Reading a Greasy Groove with an Acidic Rim: Fifteen Trials on One Minibinder

The target is an ATP-binding protein from a Bacteroidota bacterium, and the binder is a 63-residue minibinder.

Target sequence: MEKLTLGKNTLLSYQGQLNFEIIGHLLNSLKDETDARNIPLSHYKKILSVMIEILENVFKYNEFFEHASYLFPNHAPMFYIEQSDEGYLLVSGNPILNKDIEKLQKHIDHINALDKEGLRQLFRTTLTNGEFSSKGGAGLGFIEMAKVSGEKIVYSFTPIDETYSYYTCKIIISNKALSAE
Starting binder sequence: VRRLTRDLLNIVDLLFDAFGDEDNFEDVVAYILRFVRRFASHYDPDDVRYVFRYIEERIRRRR

Predicted starting complex, target first:
């Protein structure tokens, strides 16, 4: 388990494999840290909802590499949350198959192109018509993150080798989003 | 209670405590169930059944 050595601006930081024990500890640590800093409940709820979607996505991809972690000694899954004058930044990273990049990129780009009404419509369509597949449950997660954040999802892919890349996802919950309902 | 089952129950409790009073309670329940189902394959079926029963009990106690 990660030691609680937090900088002034860092609410939470972790690097390593994910499992239910680790996810549980991270969620509890968020609650403890937000309480200690007197972060409003409304902020905590928004941070929590984005964090859950991020961790679910990281866990989904990590299950392909759980027993192959020795293949990625320098590219372990990671997650951190920073508080700044601009709001909260949530960042995750994990290995992903190169063959999955195009689908993921198209999905995020589609979401990033939508306004609030478009996001509501995509959510309803995804929930009701079954495009939410058993292997693609992450579709609703990105929609939820975009709705809570109100900002574009920032992502990147850095090649590891011919089969894998390191996927990084950044979500900002801006002060403007925090002031909104 | 096994450590693994305890960890999952703690997560379920945390999610209910954080979101359980929202106007869209049905959406909260669906979200929690999706979360548990995503990870269910990593657990003993009896432990998964226990967790789902626990969720059902929390729902039943809600007004």
């Amino acid at each position: 388990m990660e030691k609680l050595t937090l900088g002034k601006n860092t609410l939470l930081s972790y690097q390593g494999q994910l499992n239910f024990e680790i996810i549980g500890h991270l969620l509890n640590s968020l609650k403890d840290e937000t309480d200690a800093r007197n972060i409003p409940l409304s902020h905590y709820k928004k941070i929590l909802s984005v964090m859950i979607e991020i961790l679910e996505n990281v866990f989904k991809y990590n299950e392909f590499f759980e027993h192959a972690s020795y293949l990625f000694p320098n590219h372990a899954p990671m997650f951190y949350i920073e508080q700044s004058d601009e709001g909260y930044l949530l960042v995750s990273g994990n290995p992903i198959l190169n063959k999955d990049i195009e689908k993921l990129q198209k999905h995020i780009d589609h979401i990033n192109a939508l306004d609030k009404e478009g996001l509501r419509q995509l959510f309803r369509t995804t929930l009701t018509n079954g495009e939410f597949s058993s292997k693609g449950g992450a579709g609703l997660g990105f929609i939820e993150m975009a709705k809570v954040s109100g900002e574009k999802i920032v992502y990147s892919f850095t090649p590891i080798d011919e089969t894998y890349s390191y996927y990084t996802c950044k979500i900002i919950i801006s002060n403007k989003a925090l002031s909104a309902e | 209670v096994r450590r693994l089952t305890r960890d999952l129950l703690n997560i379920v409790d945390l999610l209910f405590d954080a979101f359980g009073d929202e106007d869209n309670f049905e959406d909260v329940v669906a979200y929690i169930l999706r979360f548990v189902r995503r990870f269910a394959s990593h657990y003993d079926p009896d432990d998964v059944r226990y967790v789902f029963r626990y969720i059902e009990e929390r729902i039943r106690r809600r007004r």

The site lies among the target's helices and poses two chemical problems at once. Phe20, Ile23, Leu27, Leu48, Ile52 and Phe59 offer oily surface that rewards close burial. Around them stand charged groups: Glu21, Glu53, Glu56 and Glu63 are acidic, while Lys31 and Lys45 are basic. A binder has to fill the oily part without leaving its own charges badly matched. Everything below, structures and outcomes alike, is computed from predicted complexes and their interfaces, not measured at the bench. The starting binder has no reliably predicted pose, so its contacts are unknown at first.

Trial 1. Problem: The replacement is aspartate 27 to glutamate, in the binder's second helix. No contact can be assigned to the old residue. Explain how this changes binding to the target. Solution: It is predicted to leave binding about as it is, and the starting design remains the current lead. The acid keeps its charge and gains only length. The pose is still unreliable, so the contacts cannot explain more.

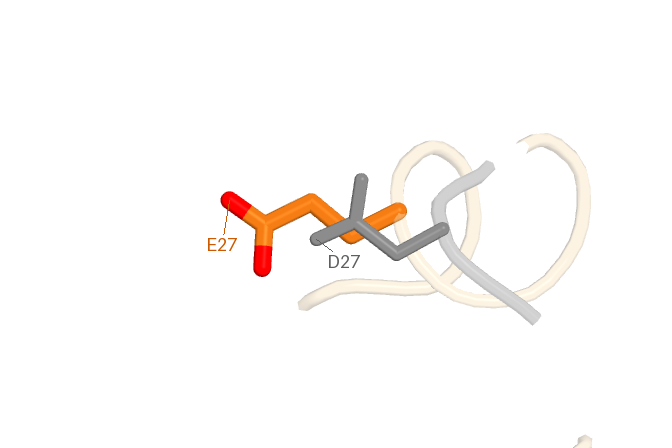
Aspartate 27 to glutamate in close-up, with the old side chain gray and the new one orange; target residues would be blue, but none is close enough to be drawn. Only one of the repeated predictions is pictured each time, with dashes for its possible hydrogen bonds; some don't hold up in repeat predictions, and the text doesn't count them.

Trial 2. Problem: Three replacements come together: leucine 8 to isoleucine and isoleucine 11 to valine in the first helix, and aspartate 21 to proline in the loop. None of the old residues has a dependable contact. Is this version a better binder than the current lead? Solution: No, it is predicted to be a poorer one, and the lead stands. There is still no trustworthy pose, so the cause is open. Proline restricts the backbone, which may not suit this loop, but no variant isolates it.

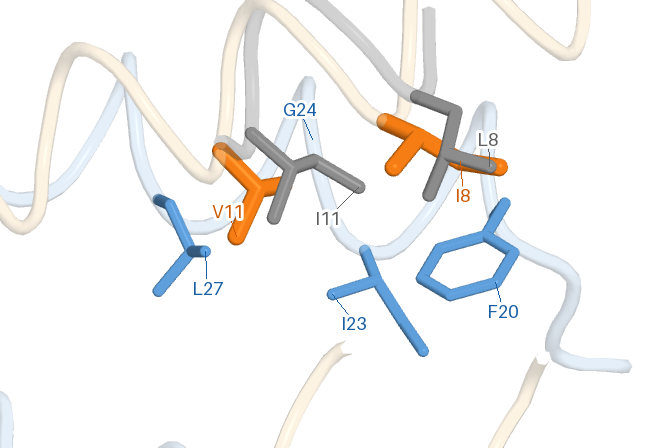
Leucine 8 to isoleucine and isoleucine 11 to valine, shown with target residues Phe20, Ile23, Gly24 and Leu27.

Trial 3. Problem: Arginine 38 becomes methionine and phenylalanine 39 becomes tyrosine, both in the second helix, while tyrosine 43 in the following loop becomes histidine. The old contacts are again unknown. Describe the change in predicted affinity. Solution: Predicted affinity rises, and all three replacements carry forward as the current lead. Now a pose emerges: Met38 lies against the target's Phe20, Glu56 and Phe59, and Tyr39 against Phe20. His43 has no lasting contact. Swapping a charged side chain for an oily one plausibly suits this surface, though the three changes cannot be separated.

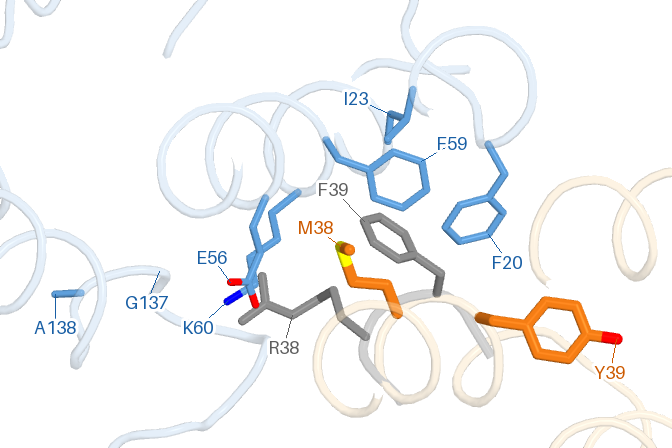
Arginine 38 to methionine and phenylalanine 39 to tyrosine, near target residues Phe20, Ile23, Glu56 and Phe59.

Trial 4. Problem: Alanine 18, in the first helix, touches the target's Tyr44. The replacement is alanine 18 to valine. How does the larger side chain change binding? Solution: By prediction it makes little difference, so alanine stays. Val18 still rests on Tyr44. Elsewhere, the binder's Phe35 gains Leu27 and His42 gains Phe59, while Leu14 loses Gly24. Those shifts may roughly cancel.

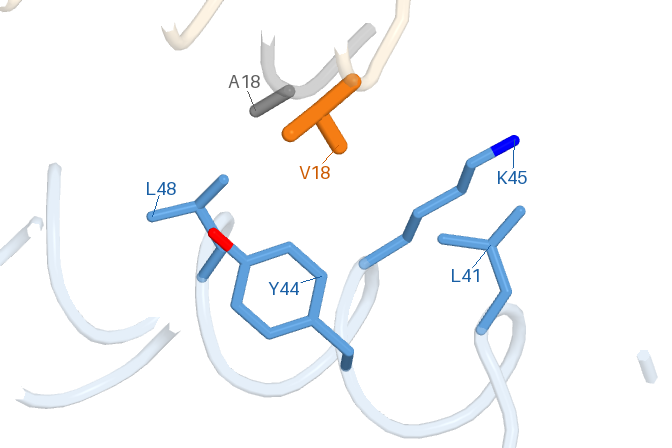
Alanine 18 to valine, beside target residues Leu41, Tyr44, Lys45 and Leu48.

Trial 5. Problem: Two replacements arrive together. Glutamate 22, in the loop, forms a salt bridge with the target's Lys45, and becomes aspartate. Phenylalanine 35, in the second helix, covers Ile23 and Ile52, and becomes valine. My supervisor asks whether this is the better binder. Solution: Yes, the model expects it to be, and both replacements join the current lead. Asp22 keeps the salt bridge, as its unchanged charge allows, and Val35 keeps Ile52 but gives up Ile23. Leu15 now reaches Leu48, His42 reaches Phe59 and His43 reaches Phe20, while Asp7, Ile11 and Leu14 each lose a contact. The smaller valine may let the helices settle differently, but the pair is not separated.

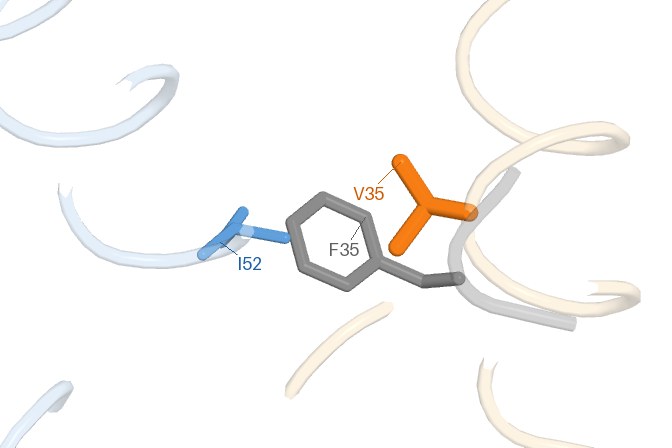
Phenylalanine 35 to valine, with the old binder laid onto the new pose and target residue Ile52 drawn.

Trial 6. Problem: In the current lead, His43 in the loop sits against the target's Phe20. The replacement is histidine 43 to phenylalanine, alone. What happens to predicted affinity? Solution: It rises, and Phe43 is carried forward. The contact partner is the same, Phe20. The likely gain is in its quality: phenylalanine is aromatic and oilier than histidine, so it should be more at home against another phenylalanine.

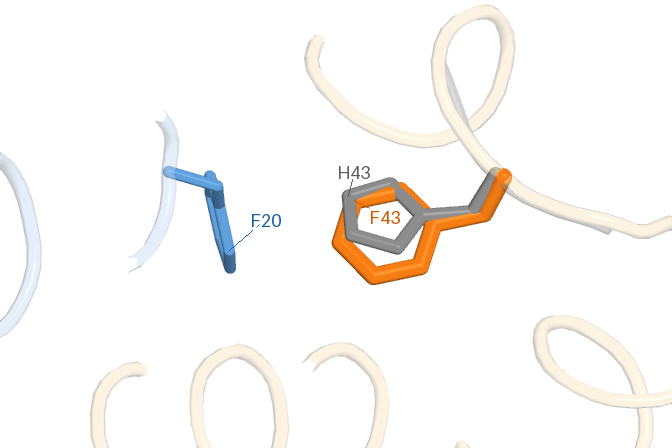
Histidine 43 to phenylalanine, facing target residue Phe20.

Trial 7. Problem: Histidine 42, near the end of the second helix, lies against the target's Phe59 and Lys60 and hydrogen-bonds to Glu63. The replacement is histidine 42 to glutamate. Explain its effect on binding. Solution: It is predicted to boost binding, and Glu42 joins the current lead. The contacts do not explain this well. Glu42 keeps Phe59 but now sits near Glu63, a like charge that ought to repel. Tyr39 gains Ile23, while Asn10, Leu15 and Met38 each lose a contact. The result is best taken as an observation without a clear cause.

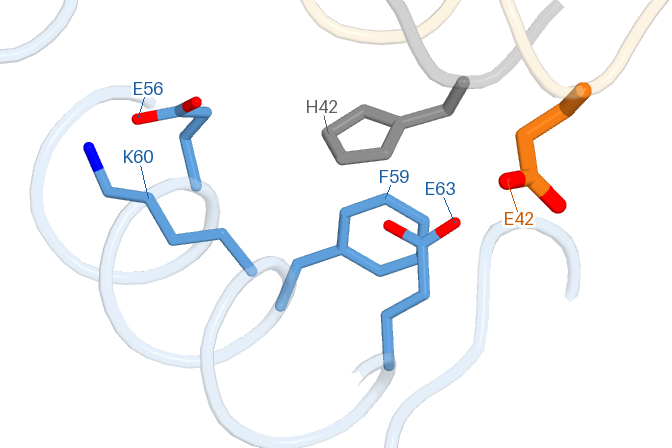
Histidine 42 to glutamate, near target residues Glu56, Phe59, Lys60 and Glu63.

Trial 8. Problem: Three first-helix replacements come together: asparagine 10 to glycine, leucine 14 to histidine and alanine 18 to valine. Asn10 has no lasting target contact, Leu14 covers Leu27 and Lys31, and Ala18 touches Tyr44. Is this a better binder than the current lead? Solution: No, it is predicted to be far poorer, and the lead stands. His14 gains a hydrogen bond to Tyr44 but loses Leu27, and Val18 adds Lys45 and Leu48. One possible reason is that a polar ring replaces oily leucine, but glycine, which loosens helices, is also a suspect.

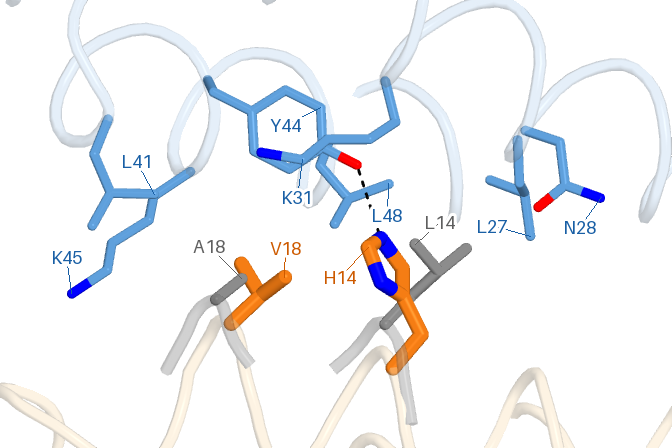
Leucine 14 to histidine and alanine 18 to valine, among target residues Leu27, Lys31, Tyr44, Lys45 and Leu48.

Trial 9. Problem: Leucine 14 again, this time alone: it covers the target's Leu27 and Lys31, and the replacement is leucine 14 to phenylalanine. Describe the change in predicted affinity. Solution: Predicted affinity falls sharply, and leucine stays. The pose is no longer reliable, so no new contacts can be read. Phenylalanine is also oily, which points to size or shape as the likely trouble.

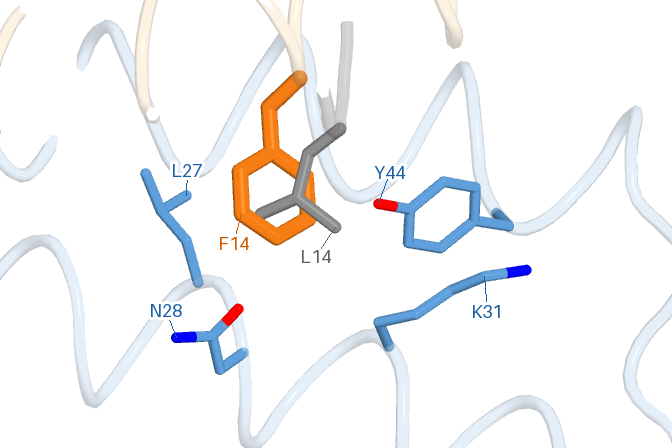
Leucine 14 to phenylalanine, near target residues Leu27, Asn28, Lys31 and Tyr44.

Trial 10. Problem: Leucine 14 to histidine and alanine 18 to valine return, now with methionine 38 to serine in the second helix. Leu14 covers Leu27 and Lys31, Ala18 touches Tyr44, and Met38 covers Ile52 and Glu56. How does the set change binding? Solution: It is predicted to erode binding badly, and the lead is unchanged. Several polar contacts appear: His14 hydrogen-bonds to Tyr44, Ser38 to Glu56 and Ser41 to Glu63, and Arg34 pairs with Glu56. Yet Leu14 no longer covers Leu27, nor Met38 Ile52. Lost oily contact probably outweighs the new polar ones, though the shares are unknown.

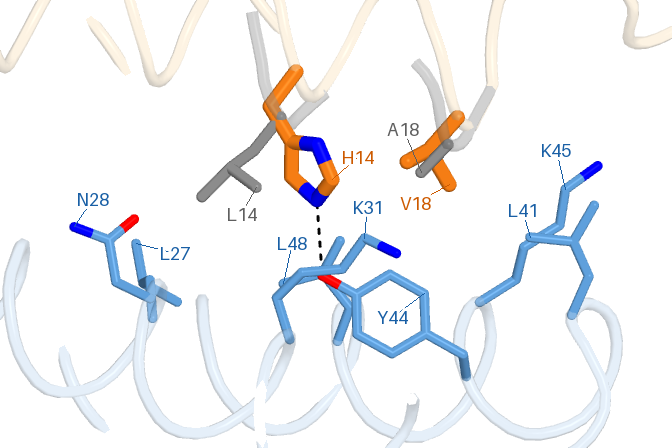
Leucine 14 to histidine and alanine 18 to valine, in the version that also carries serine 38, with target residues Leu27, Lys31, Tyr44 and Leu48.

Trial 11. Problem: Arginine 34, in the second helix, forms a salt bridge with the target's Glu53. The replacement is arginine 34 to glutamine, alone. Would this be the better binder? Solution: No, the prediction makes it a much poorer one, and arginine stays. Gln34 only grazes Leu140. Tyr31 picks up a hydrogen bond to Glu53, and Asp27 a salt bridge with Arg124, but neither rescues the result. Glutamine is neutral, so the loss of charge pairing with Glu53 is the likely reason.

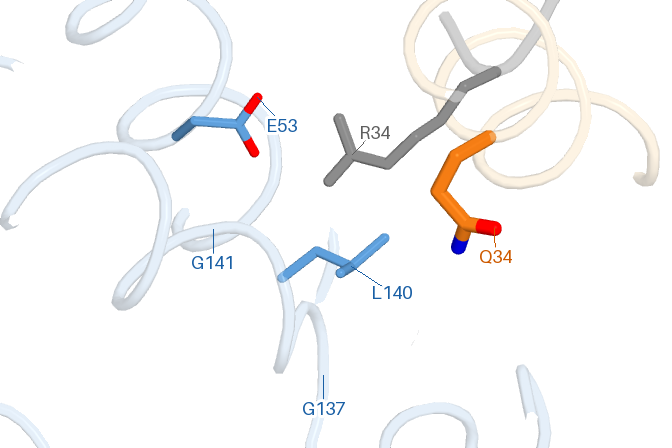
Arginine 34 to glutamine, near target residues Glu53, Gly137, Leu140 and Gly141.

Trial 12. Problem: Leucine 4 becomes tyrosine, aspartate 22 becomes glutamate and tyrosine 39 becomes glutamine. Leu4 grazes Phe20 and Glu21, Asp22 pairs with Lys45, and Tyr39 covers Phe20, Ile23 and Phe59. What becomes of predicted affinity? Solution: It drops a long way, and the lead holds. No dependable pose remains. Losing an aromatic ring amid three oily target residues is a plausible cause, but the other two replacements may contribute.

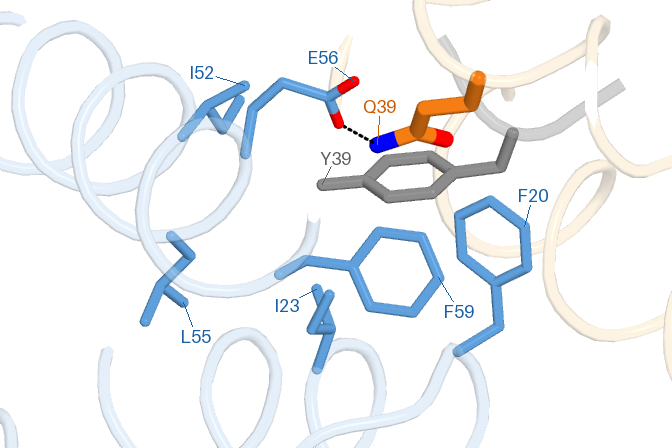
Tyrosine 39 to glutamine, among target residues Phe20, Ile23, Ile52, Glu56 and Phe59.

Trial 13. Problem: Arginine 3 becomes glutamine, aspartate 23 becomes arginine and methionine 38 becomes serine. Arg3 pairs with the target's Glu21, Asp23 has no lasting contact, and Met38 covers Ile52 and Glu56. Explain the effect on binding. Solution: Binding is predicted to be much weaker, and the lead stands. Gln3 and Arg23 make no lasting contact, and Ser38 hydrogen-bonds to Glu56 but leaves Ile52. The set gives up both a charge pair and oily cover, either of which may matter.

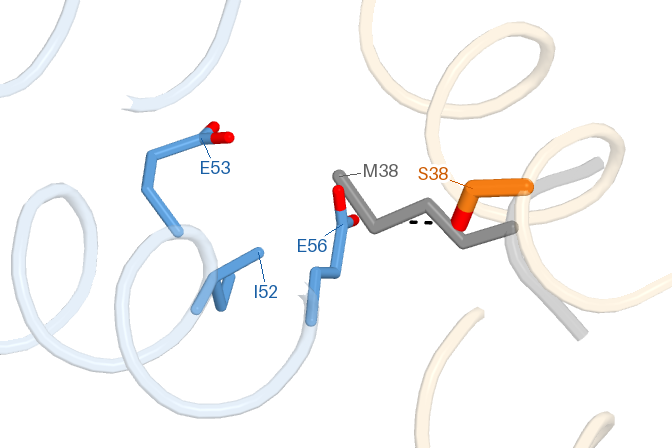
Methionine 38 to serine, near target residues Ile52, Glu53 and Glu56.

Trial 14. Problem: Leucine 8 becomes methionine, tyrosine 39 becomes isoleucine and serine 41 becomes threonine. Leu8 covers Phe20, Tyr39 covers Phe20, Ile23 and Phe59, and Ser41 grazes Glu63. Is this version better than the current lead? Solution: No, it is predicted to be far poorer, and it is not carried forward. The pose is again unreliable. Isoleucine is oily but not aromatic, so the missing ring may be the reason, though nothing here isolates it.

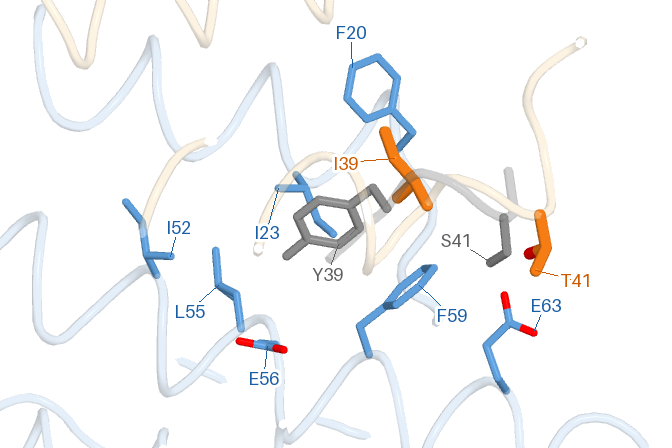
Tyrosine 39 to isoleucine and serine 41 to threonine, with target residues Phe20, Ile23, Glu56, Phe59 and Glu63.

Trial 15. Problem: Arginine 2 becomes serine, leucine 8 becomes methionine and leucine 33 becomes arginine. Only Leu8 has a lasting target contact, with Phe20. Describe the change in predicted affinity. Solution: Predicted affinity rises, and all three replacements are carried forward. Met8 still covers Phe20, an oily side chain replacing another. Ser2 and Arg33 make no lasting contact, while Leu14 trades Lys31 for Leu48. The contacts do not show which replacement matters.

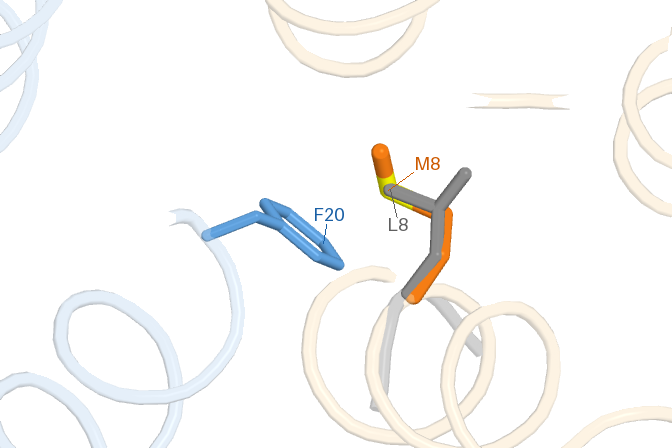
Leucine 8 to methionine, beside target residue Phe20.

The version from trial 15 is the overall best, predicted to be far better than the starting design, with a confident interface.

Final binder sequence: VSRLTRDMLNIVDLLFDAFGDDDNFEDVVAYIRRVVRMYASEFDPDDVRYVFRYIEERIRRRR

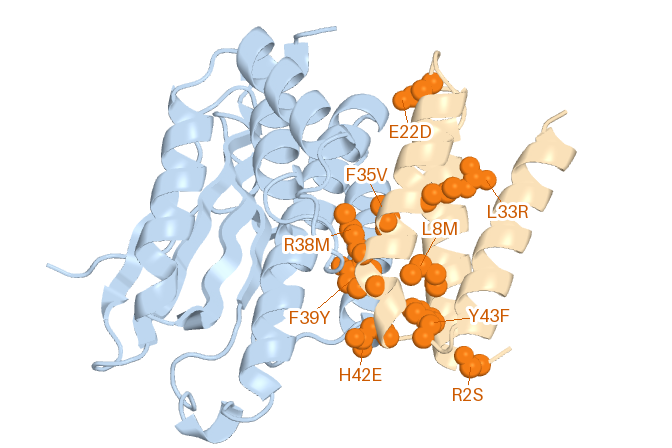
The whole final complex, with the target pale blue, the binder pale orange, and the side chains that differ from the start shown as orange spheres.

What this target wants from a binder

The predictions favor an oily core with well-placed charges around it. At position 14, leucine is the side chain to keep: phenylalanine alone fares far worse, and histidine does too in both sets that contain it. Position 39 appears to want tyrosine against Phe20, Ile23 and Phe59, since the sets with glutamine or isoleucine there lose a reliable pose. Methionine suits position 38, beside Ile52 and Glu56, and serine appears only in sets that fall far behind. Phenylalanine at 43 is favored over histidine against Phe20. Position 8 also meets Phe20, through either leucine or methionine.

For charge, arginine 34 opposite Glu53 has the clearest support, because its loss was tested alone. Arginine 3 with Glu21 and aspartate 22 with Lys45 fit the same logic, with less certainty. Glutamate 42 is a caution against simple rules, as it is favored over histidine despite its acidic neighbor Glu63. The things to avoid are polar replacements in the oily core, bulk at position 14, and trading an oily contact for a lone hydrogen bond.